Interviewer: How does a nanobody grip a helical surface where greasy methionines lie among charged and polar side chains? That is the problem posed by this site on a DUF4142 domain-containing protein from Bacteroidota.

The target sequence is: MKKIFALLPAFCFMLIACNDRNDTTTTENTSNTGTSTNTTVDANANTSTTADANSSTTNNVVTDEKSTEFLKKATNSGMAEVQLAKLAQQKATIDAVKNFAAMLERDHSAANQQVKSLADQRHVDVPATISDDKQKMYNDMQKKSGKAFDKEYISMMVKSHNDGISLFENTRSNASDIDVKNFADKTLPTLKMHLDSAKAIQKRYW

The starting nanobody is: QVQLQESGGGLVQAGGSLRLSCAASGSTLSTDTVGWYRQAPGKQREFVAISMGGTTAFAGSVKGRFTISRDNAKNTVYLQMNSLEPEDTAVYYCNVLSGGKLYWGQGTQVTVSA

Here is the predicted structure of the unmutated complex.
Amino acid sequence: MKKIFALLPAFCFMLIACNDRNDTTTTENTSNTGTSTNTTVDANANTSTTADANSSTTNNVVTDEKSTEFLKKATNSGMAEVQLAKLAQQKATIDAVKNFAAMLERDHSAANQQVKSLADQRHVDVPATISDDKQKMYNDMQKKSGKAFDKEYISMMVKSHNDGISLFENTRSNASDIDVKNFADKTLPTLKMHLDSAKAIQKRYW
Amino acid sequence: QVQLQESGGGLVQAGGSLRLSCAASGSTLSTDTVGWYRQAPGKQREFVAISMGGTTAFAGSVKGRFTISRDNAKNTVYLQMNSLEPEDTAVYYCNVLSGGKLYWGQGTQVTVSA
């Protein structure tokens, strides 16, 4: 018999500052909205290919097939990695694994916003939810517990970051859309540090 | 804007020790992820160590010989290197992930003589 607690209320409303916005933003995807839609810039973005678009109507940013493939794959994988990182922060039992997952959630959430902006400007149809195979991976991980969860999460992150680095390197080298190439180039150092971290954790515990 | 400055490199005989410092401005190292990398002449930069939220991990080549500590009042992370070997000779760089972006220091030379 013991068990009494207090509870306590909410907090307030702080104000506009609190409305810093953003938070409810999930709906906002502010970036999303703000972006381009307003778009005046679009005109510039289609430069590379083209110059040509003499008439250039209301232009979409023109992109190439390699960049389109990248935007679709990066969207799917990036969403899955954020979901898995949130799960690992809740379920992992090793502090290094929890802290690694927090780093991944932060960094991949930032990268995902940039991928979404690039895709929206180019009217590339990217998935709105993770693919069935990624959903199955998440569901399978949700059933694991204890150190088995931690081991499998880190192993999965080593593999997914190797695959992601290959995708980003290929895009940097072979796409023709300069904004997509630059994003891949600027993101690669972060992905490589993620991989190094995952391998170091893996070696320490398994 | 984040700026990093490494120091503490130098010449040391094999078996000796050095402590490298990574001091930051524009970032709070106690809450950011900090890494140490090294690059020997003619080789690619390689991972040495990382500190994530107070937890650490190390490359296998330095395990047991290197440790990381922090001085939050000085906003500085240290890499203590013991039992140094000639193969540890390299330029050592720290980096920090802050705000989703990776920032690098300029590097400090470590030379381990046989």

Designer: It has to cover the nonpolar patches while leaving the polar groups with partners or water. All structures and outcomes here are computed predictions, untested by experiment. Residues are numbered sequentially along each chain, without an antibody scheme. Every swap is in the binder, and each variant is compared with the reference, the best design so far.

Interviewer: Does Gly35 to Tyr, in CDR1, tend to improve or spoil binding?

Designer: It is predicted to spoil it badly. Gly35 just grazes the target's Met193, and with tyrosine no reliable binding arrangement emerges. I infer that there is too little room for a ring.

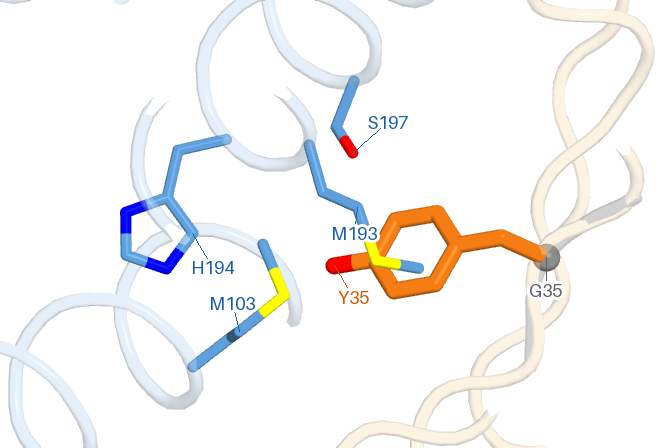
Gly35 to Tyr laid onto the earlier pose near Met103, Met193, His194 and Ser197, with the old side chain gray, the new one orange and target residues blue. Here and below, any dashes link polar atoms that lie close in one sampled model; the description keeps to bonds found in a majority of the models.

Interviewer: Does Val34 to Ala, next door, favour or disfavour binding?

Designer: It favours predicted binding, and this variant becomes the reference. Either side chain only brushes the target's Met193, and the binder's Ala57 eases away from the target's Ala200. The contacts don't explain the gain.

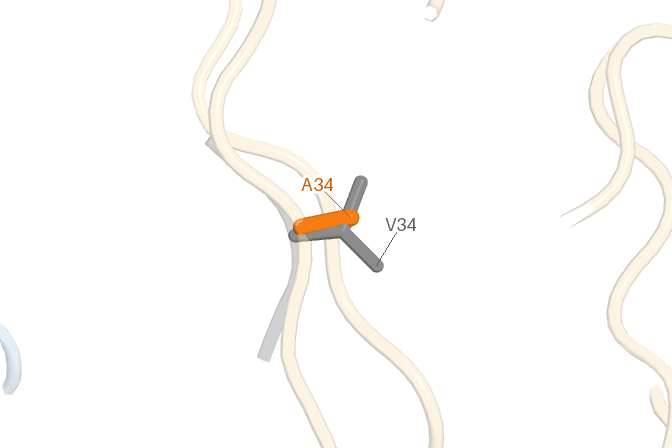
Val34 to Ala, with the old binder laid onto the new pose and no target residue near enough to draw.

Interviewer: Are Phe58 to Tyr in CDR2, with Leu97 to Phe and Lys101 to Asp in CDR3, likely to make the binder stickier?

Designer: No, the prediction is less sticky. Position 58 stays marginal. Leu97 lies against the target's Met103, Thr190 and Met193, whereas phenylalanine trades Met103 for Asp107. Asp101 loses lysine's faint touch on the target's Thr190. The binder shifts, and its Asn95 leaves Met193. The ring may crowd the interface, but no swap can be blamed separately.

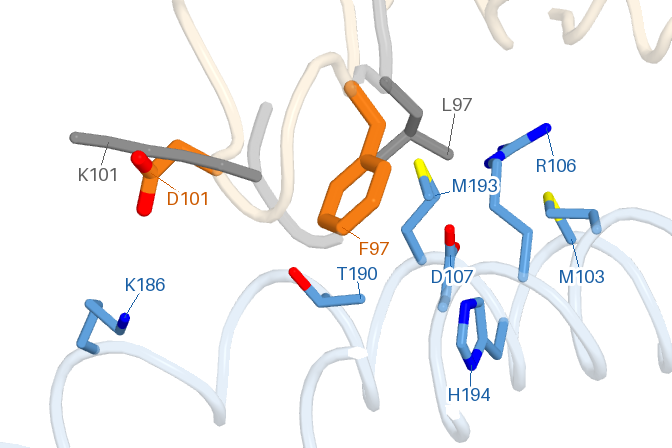
Leu97 to Phe and Lys101 to Asp, with target residues including Met103, Asp107, Lys186, Thr190 and Met193.

Interviewer: Does Thr31 to Gly, in CDR1, improve or spoil things?

Designer: It seems to do neither in the predictions. Both residues only skim the target's Arg106. The binder's Thr56 backbone gains a hydrogen bond to the target's Arg204, and Ala57 settles back on Ala200, without evident benefit.

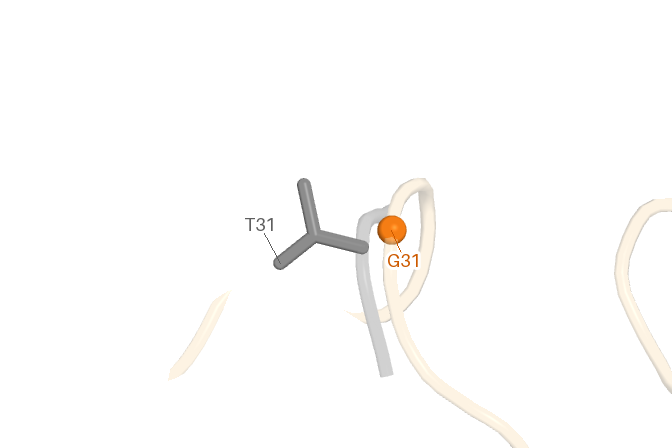
Thr31 to Gly, with no target residue close enough to show.

Interviewer: Would Gly100 to Glu, in CDR3, favour binding or disfavour it?

Designer: It strongly disfavours modelled binding. The glycine backbone hydrogen-bonds to the target's Thr190, while glutamate finds no lasting partner. The pose moves, breaking hydrogen bonds from the binder's Thr33 and Gly53 to the target's Arg106 and Asn99, and lifting Ile50 off the target's Ser197. The loop may need glycine's small size or its freedom to bend.

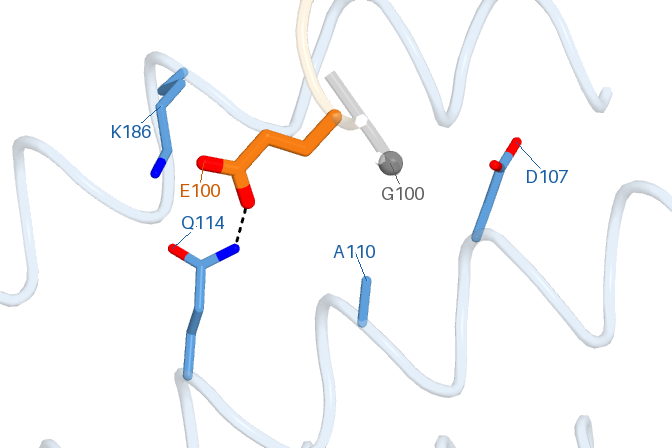
Gly100 to Glu, with the target's Asp107, Ala110, Gln114 and Lys186.

Interviewer: Is Leu29 to Ile, in CDR1, likely to add stickiness?

Designer: No, predicted binding is about unchanged. Neither isomer keeps contact with the target. Elsewhere, the binder's Leu97 reaches the target's Asp107 while Asn95 slips off Met193.

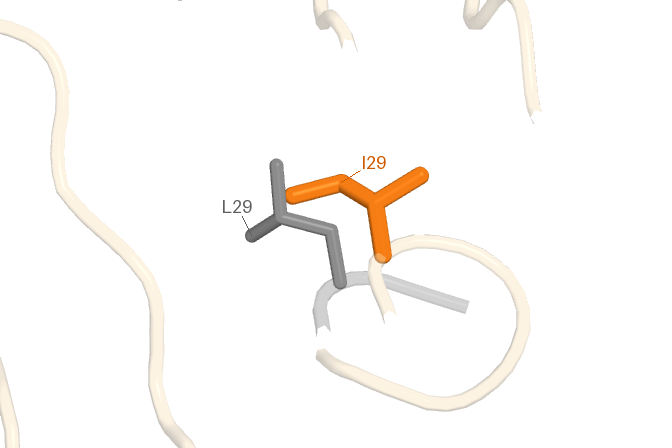
Leu29 to Ile, with no target residue within drawing range.

Interviewer: Does Thr31 to Asn tend to help or harm binding?

Designer: Neither, as computed. Asparagine only skims the target's Arg106, as threonine does, although the binder's Met52 gains contact with the target's Ile201. Since glycine is tolerated too, this side chain probably contributes little.

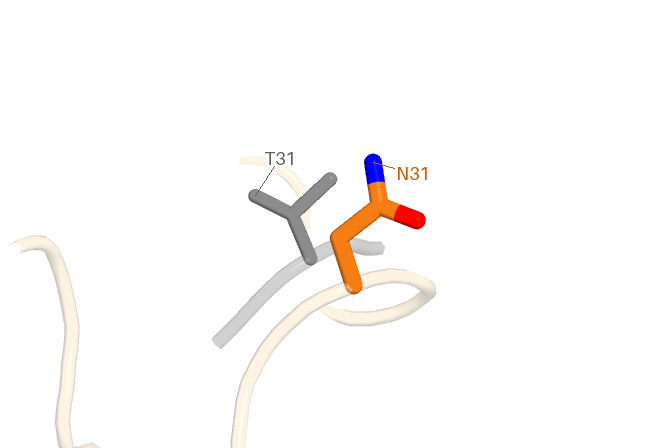
Thr31 to Asn, with no target residue near enough to appear.

Interviewer: Does Leu97 to Tyr, by itself, favour or disfavour binding?

Designer: It is predicted to disfavour it heavily. Leucine's fit against the target's Met103, Thr190 and Met193 gives way to no dependable pose at all. This swap stands alone, and it suggests that a long, rigid ring exceeds the space available.

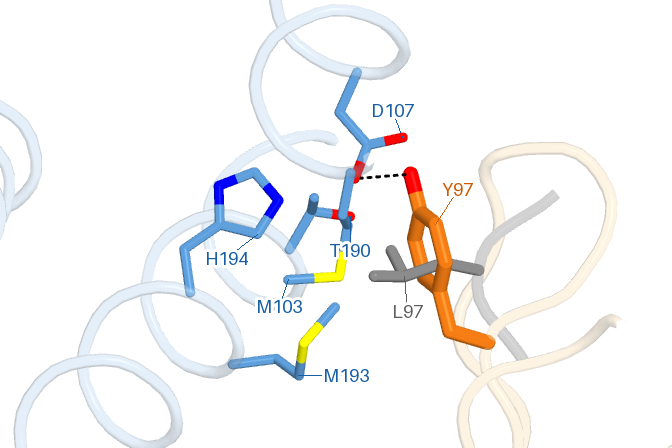
Leu97 to Tyr, with the target's Met103, Asp107, Thr190, Met193 and His194.

Interviewer: Would Gly53 to Phe and Ala57 to Gly in CDR2, together with Leu97 to Glu, make it stickier?

Designer: No, it is expected to be far less sticky. Phe53 leans on the target's Asn99 but loses glycine's backbone hydrogen bond to it, and position 57 remains peripheral. Glu97 forms a salt bridge with the target's Arg106, yet sits near the negative Asp107 and gives up Thr190. The binder moves, its Thr33 loses Met103 and Arg106, and its Lys63 approaches the target's similarly charged Lys203. Blame cannot be assigned, but a new salt bridge is no guarantee of a gain.

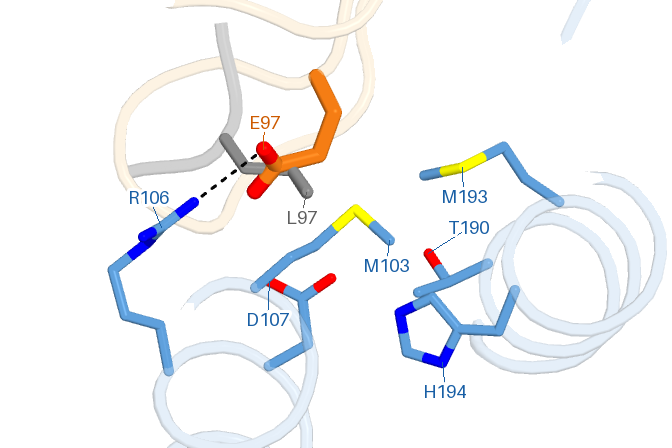
Leu97 to Glu, with target residues including Met103, Arg106, Asp107 and Met193.

Interviewer: Does Gly100 to Asp improve or spoil binding?

Designer: It spoils predicted binding severely. Where glycine bonds through its backbone to the target's Thr190, aspartate leaves no trustworthy pose. Both acids fare poorly here, perhaps repelled by the target's nearby Asp107, though they cannot separate the cost of charge from that of losing glycine.

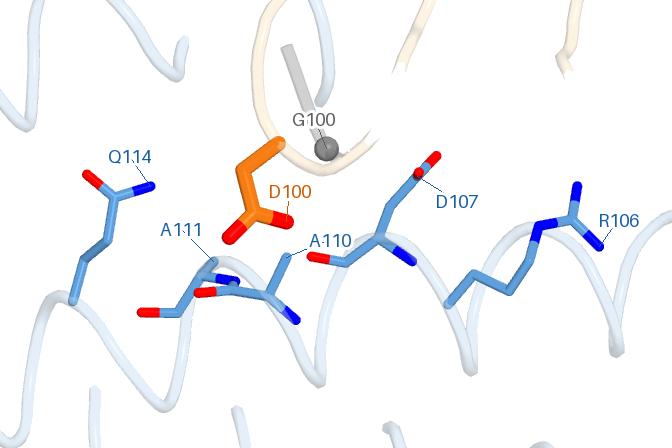
Gly100 to Asp laid onto the earlier pose, near the target's Arg106, Asp107, Ala110, Ala111 and Gln114.

Interviewer: Do Met52 to Phe and Gly54 to Ser in CDR2, plus Lys101 to Leu, favour or disfavour binding?

Designer: They favour it in the predictions, and all three enter the reference. Phe52 covers the target's Asn99, Phe100 and Met103, as methionine does. Backbone hydrogen bonds from positions 52 and 53 to Asn99 disappear, but Ser54 makes one where glycine had no stable contact. Leu101 rests on the target's Lys186, plausibly replacing an unwelcome positive charge with nonpolar contact along the lysine's stem. The binder's Thr31 backbone also bonds to Arg106, while Thr55 leaves the target's Asp95 and Leu97 leaves Met103. The credit belongs to the set.

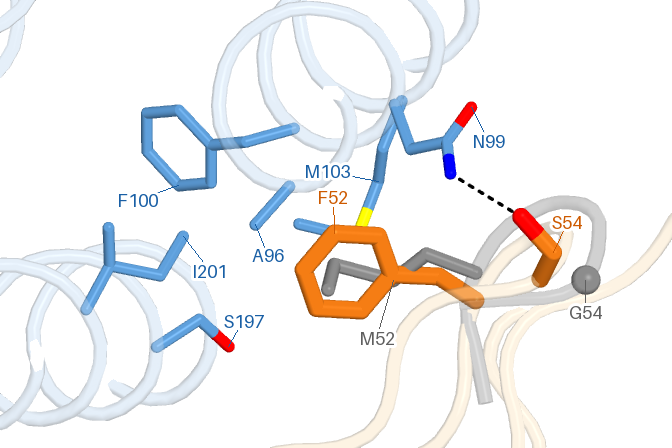
Met52 to Phe and Gly54 to Ser, with target residues including Asn99, Phe100, Met103 and Ile201.

Interviewer: Is Leu97 to Pro likely to make the binder stickier?

Designer: Yes, it is predicted to be stickier, so proline is carried forward. In the reference, leucine touches the target's Asp107, Thr190 and Met193, and proline keeps only Met193. The binder's Phe52 gains Ile201, while Thr31 loses its bond to Arg106 and Phe47 leaves Ala200. A compact residue may seat better here, or proline may stiffen CDR3 in a useful shape.

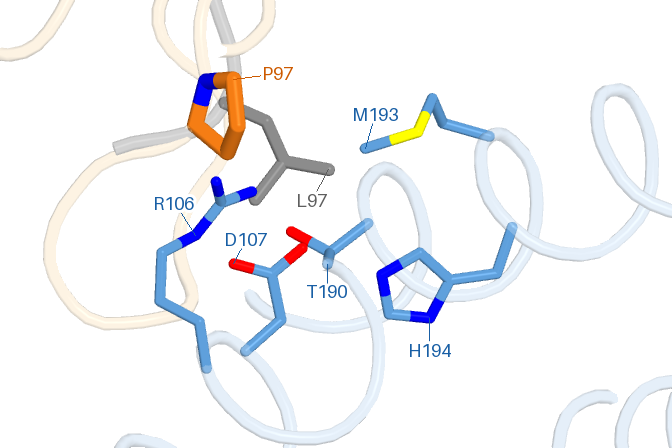
Leu97 to Pro, with the target's Arg106, Asp107, Thr190, Met193 and His194.

Interviewer: On this reference, does Leu29 to Ile improve or spoil binding?

Designer: It seems to do neither, with computed binding about level. Position 29 again stays clear of the target with either side chain.

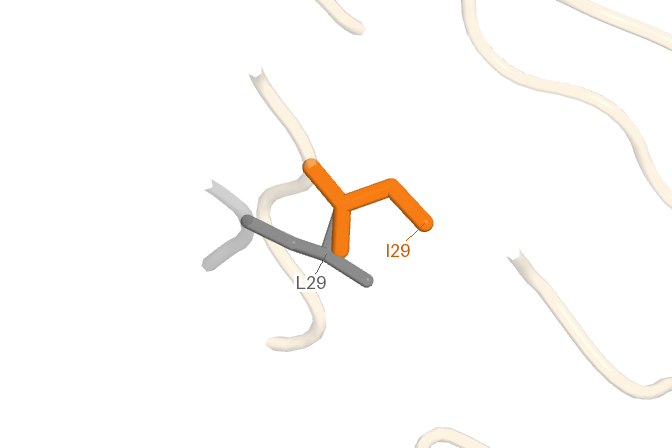
Leu29 to Ile in the proline-bearing binder, with no target residue close enough to draw.

Interviewer: Do Thr33 to Ser, Thr55 to Ser and Ser98 to Glu, spread over the three CDRs, favour or disfavour binding?

Designer: The predictions say neither, so the reference stands. Ser33 loses threonine's hydrogen bond to the target's Arg106. Ser55 retains both the contact with Ala96 and the hydrogen bond to Asn99, as a conserved hydroxyl might. Position 98 remains unengaged. The binder's Ile50 takes up Met103 as Phe52 trades it for Ala96, and Phe47 regains Ala200, so gains and losses may cancel.

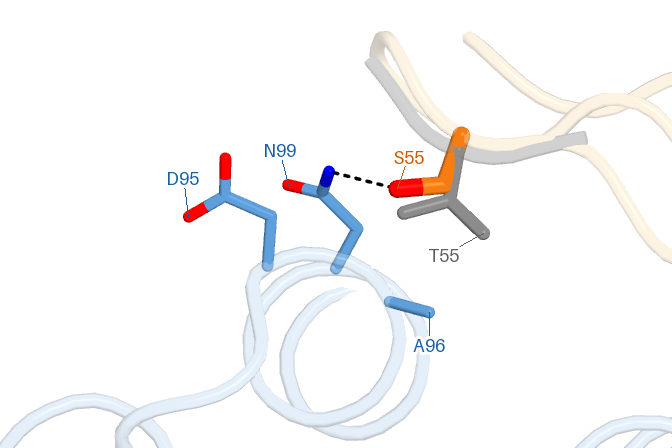
Thr55 to Ser, with the target's Asp95, Ala96 and Asn99.

Interviewer: Are Gly53 to His, Ser54 to Gly and Pro97 to His likely to make it stickier?

Designer: No, it is modelled as much less sticky. His53 adds packing on the target's Asn99 and Met103 and a backbone bond to Asn99, while Gly54 loses serine's bond there. His97 extends beyond Met193 to Asp107 and hydrogen-bonds to Thr190. However, the pose shifts, the binder's Gly100 loses its own bond to Thr190, and Phe52 leaves Ile201. Bulk at 97 is a suspect, though the swaps cannot be disentangled.

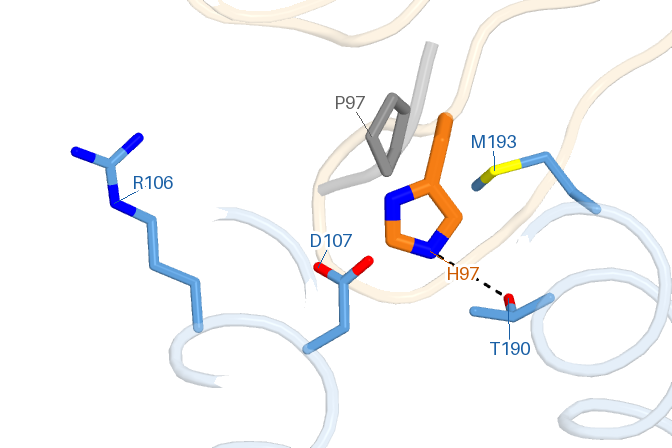
Pro97 to His, with the target's Arg106, Asp107, Thr190 and Met193.

Interviewer: Which design comes out best overall?

Designer: The one carrying Val34 to Ala, Met52 to Phe, Gly54 to Ser, Leu97 to Pro and Lys101 to Leu. Its predicted binding is far better than the starting design's, and its interface is modelled with confidence.

Its sequence is: QVQLQESGGGLVQAGGSLRLSCAASGSTLSTDTAGWYRQAPGKQREFVAISFGSTTAFAGSVKGRFTISRDNAKNTVYLQMNSLEPEDTAVYYCNVPSGGLLYWGQGTQVTVSA

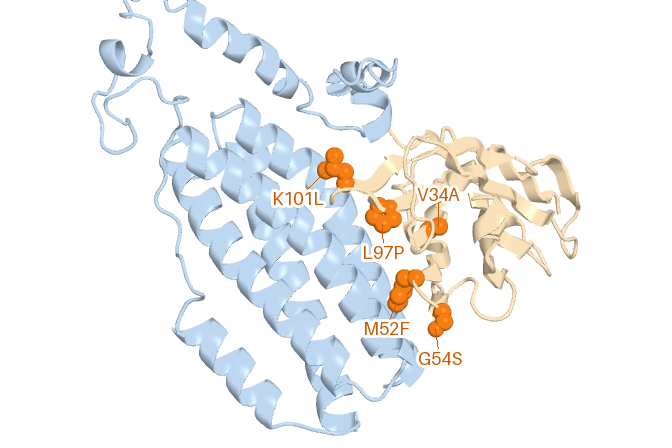
The whole final complex, with the target pale blue, the binder pale orange and side chains that differ from the start as orange spheres.

Interviewer: What does this target want from a binder?

Designer: The predictions favour nonpolar cover with neutral hydrogen bonding around it. The binder's Ile50, Pro97 and Leu102 gather on the target's Met193, Phe52 spans Phe100, Met103 and Ile201, and Leu101 lies along Lys186. Small hydroxyl side chains at binder positions 54 and 55 suit the target's Asn99. The binder's Thr33 bonds to Arg106, its framework Tyr37 and Phe47 meet Asp196, and the backbones of Gly100 and Leu102 hold Thr190. The evidence for positions 52, 54 and 101 is shared.

They also favour small residues in the binder: alanine at 34, proline at 97, and glycine kept at 35 and 100. Positions 29 and 31 tolerate the swaps tried. Avoid tyrosine at 35 or 97 and acids at 100, and be wary of other rings at 53 or 97, which appear only in combinations predicted to bind less well.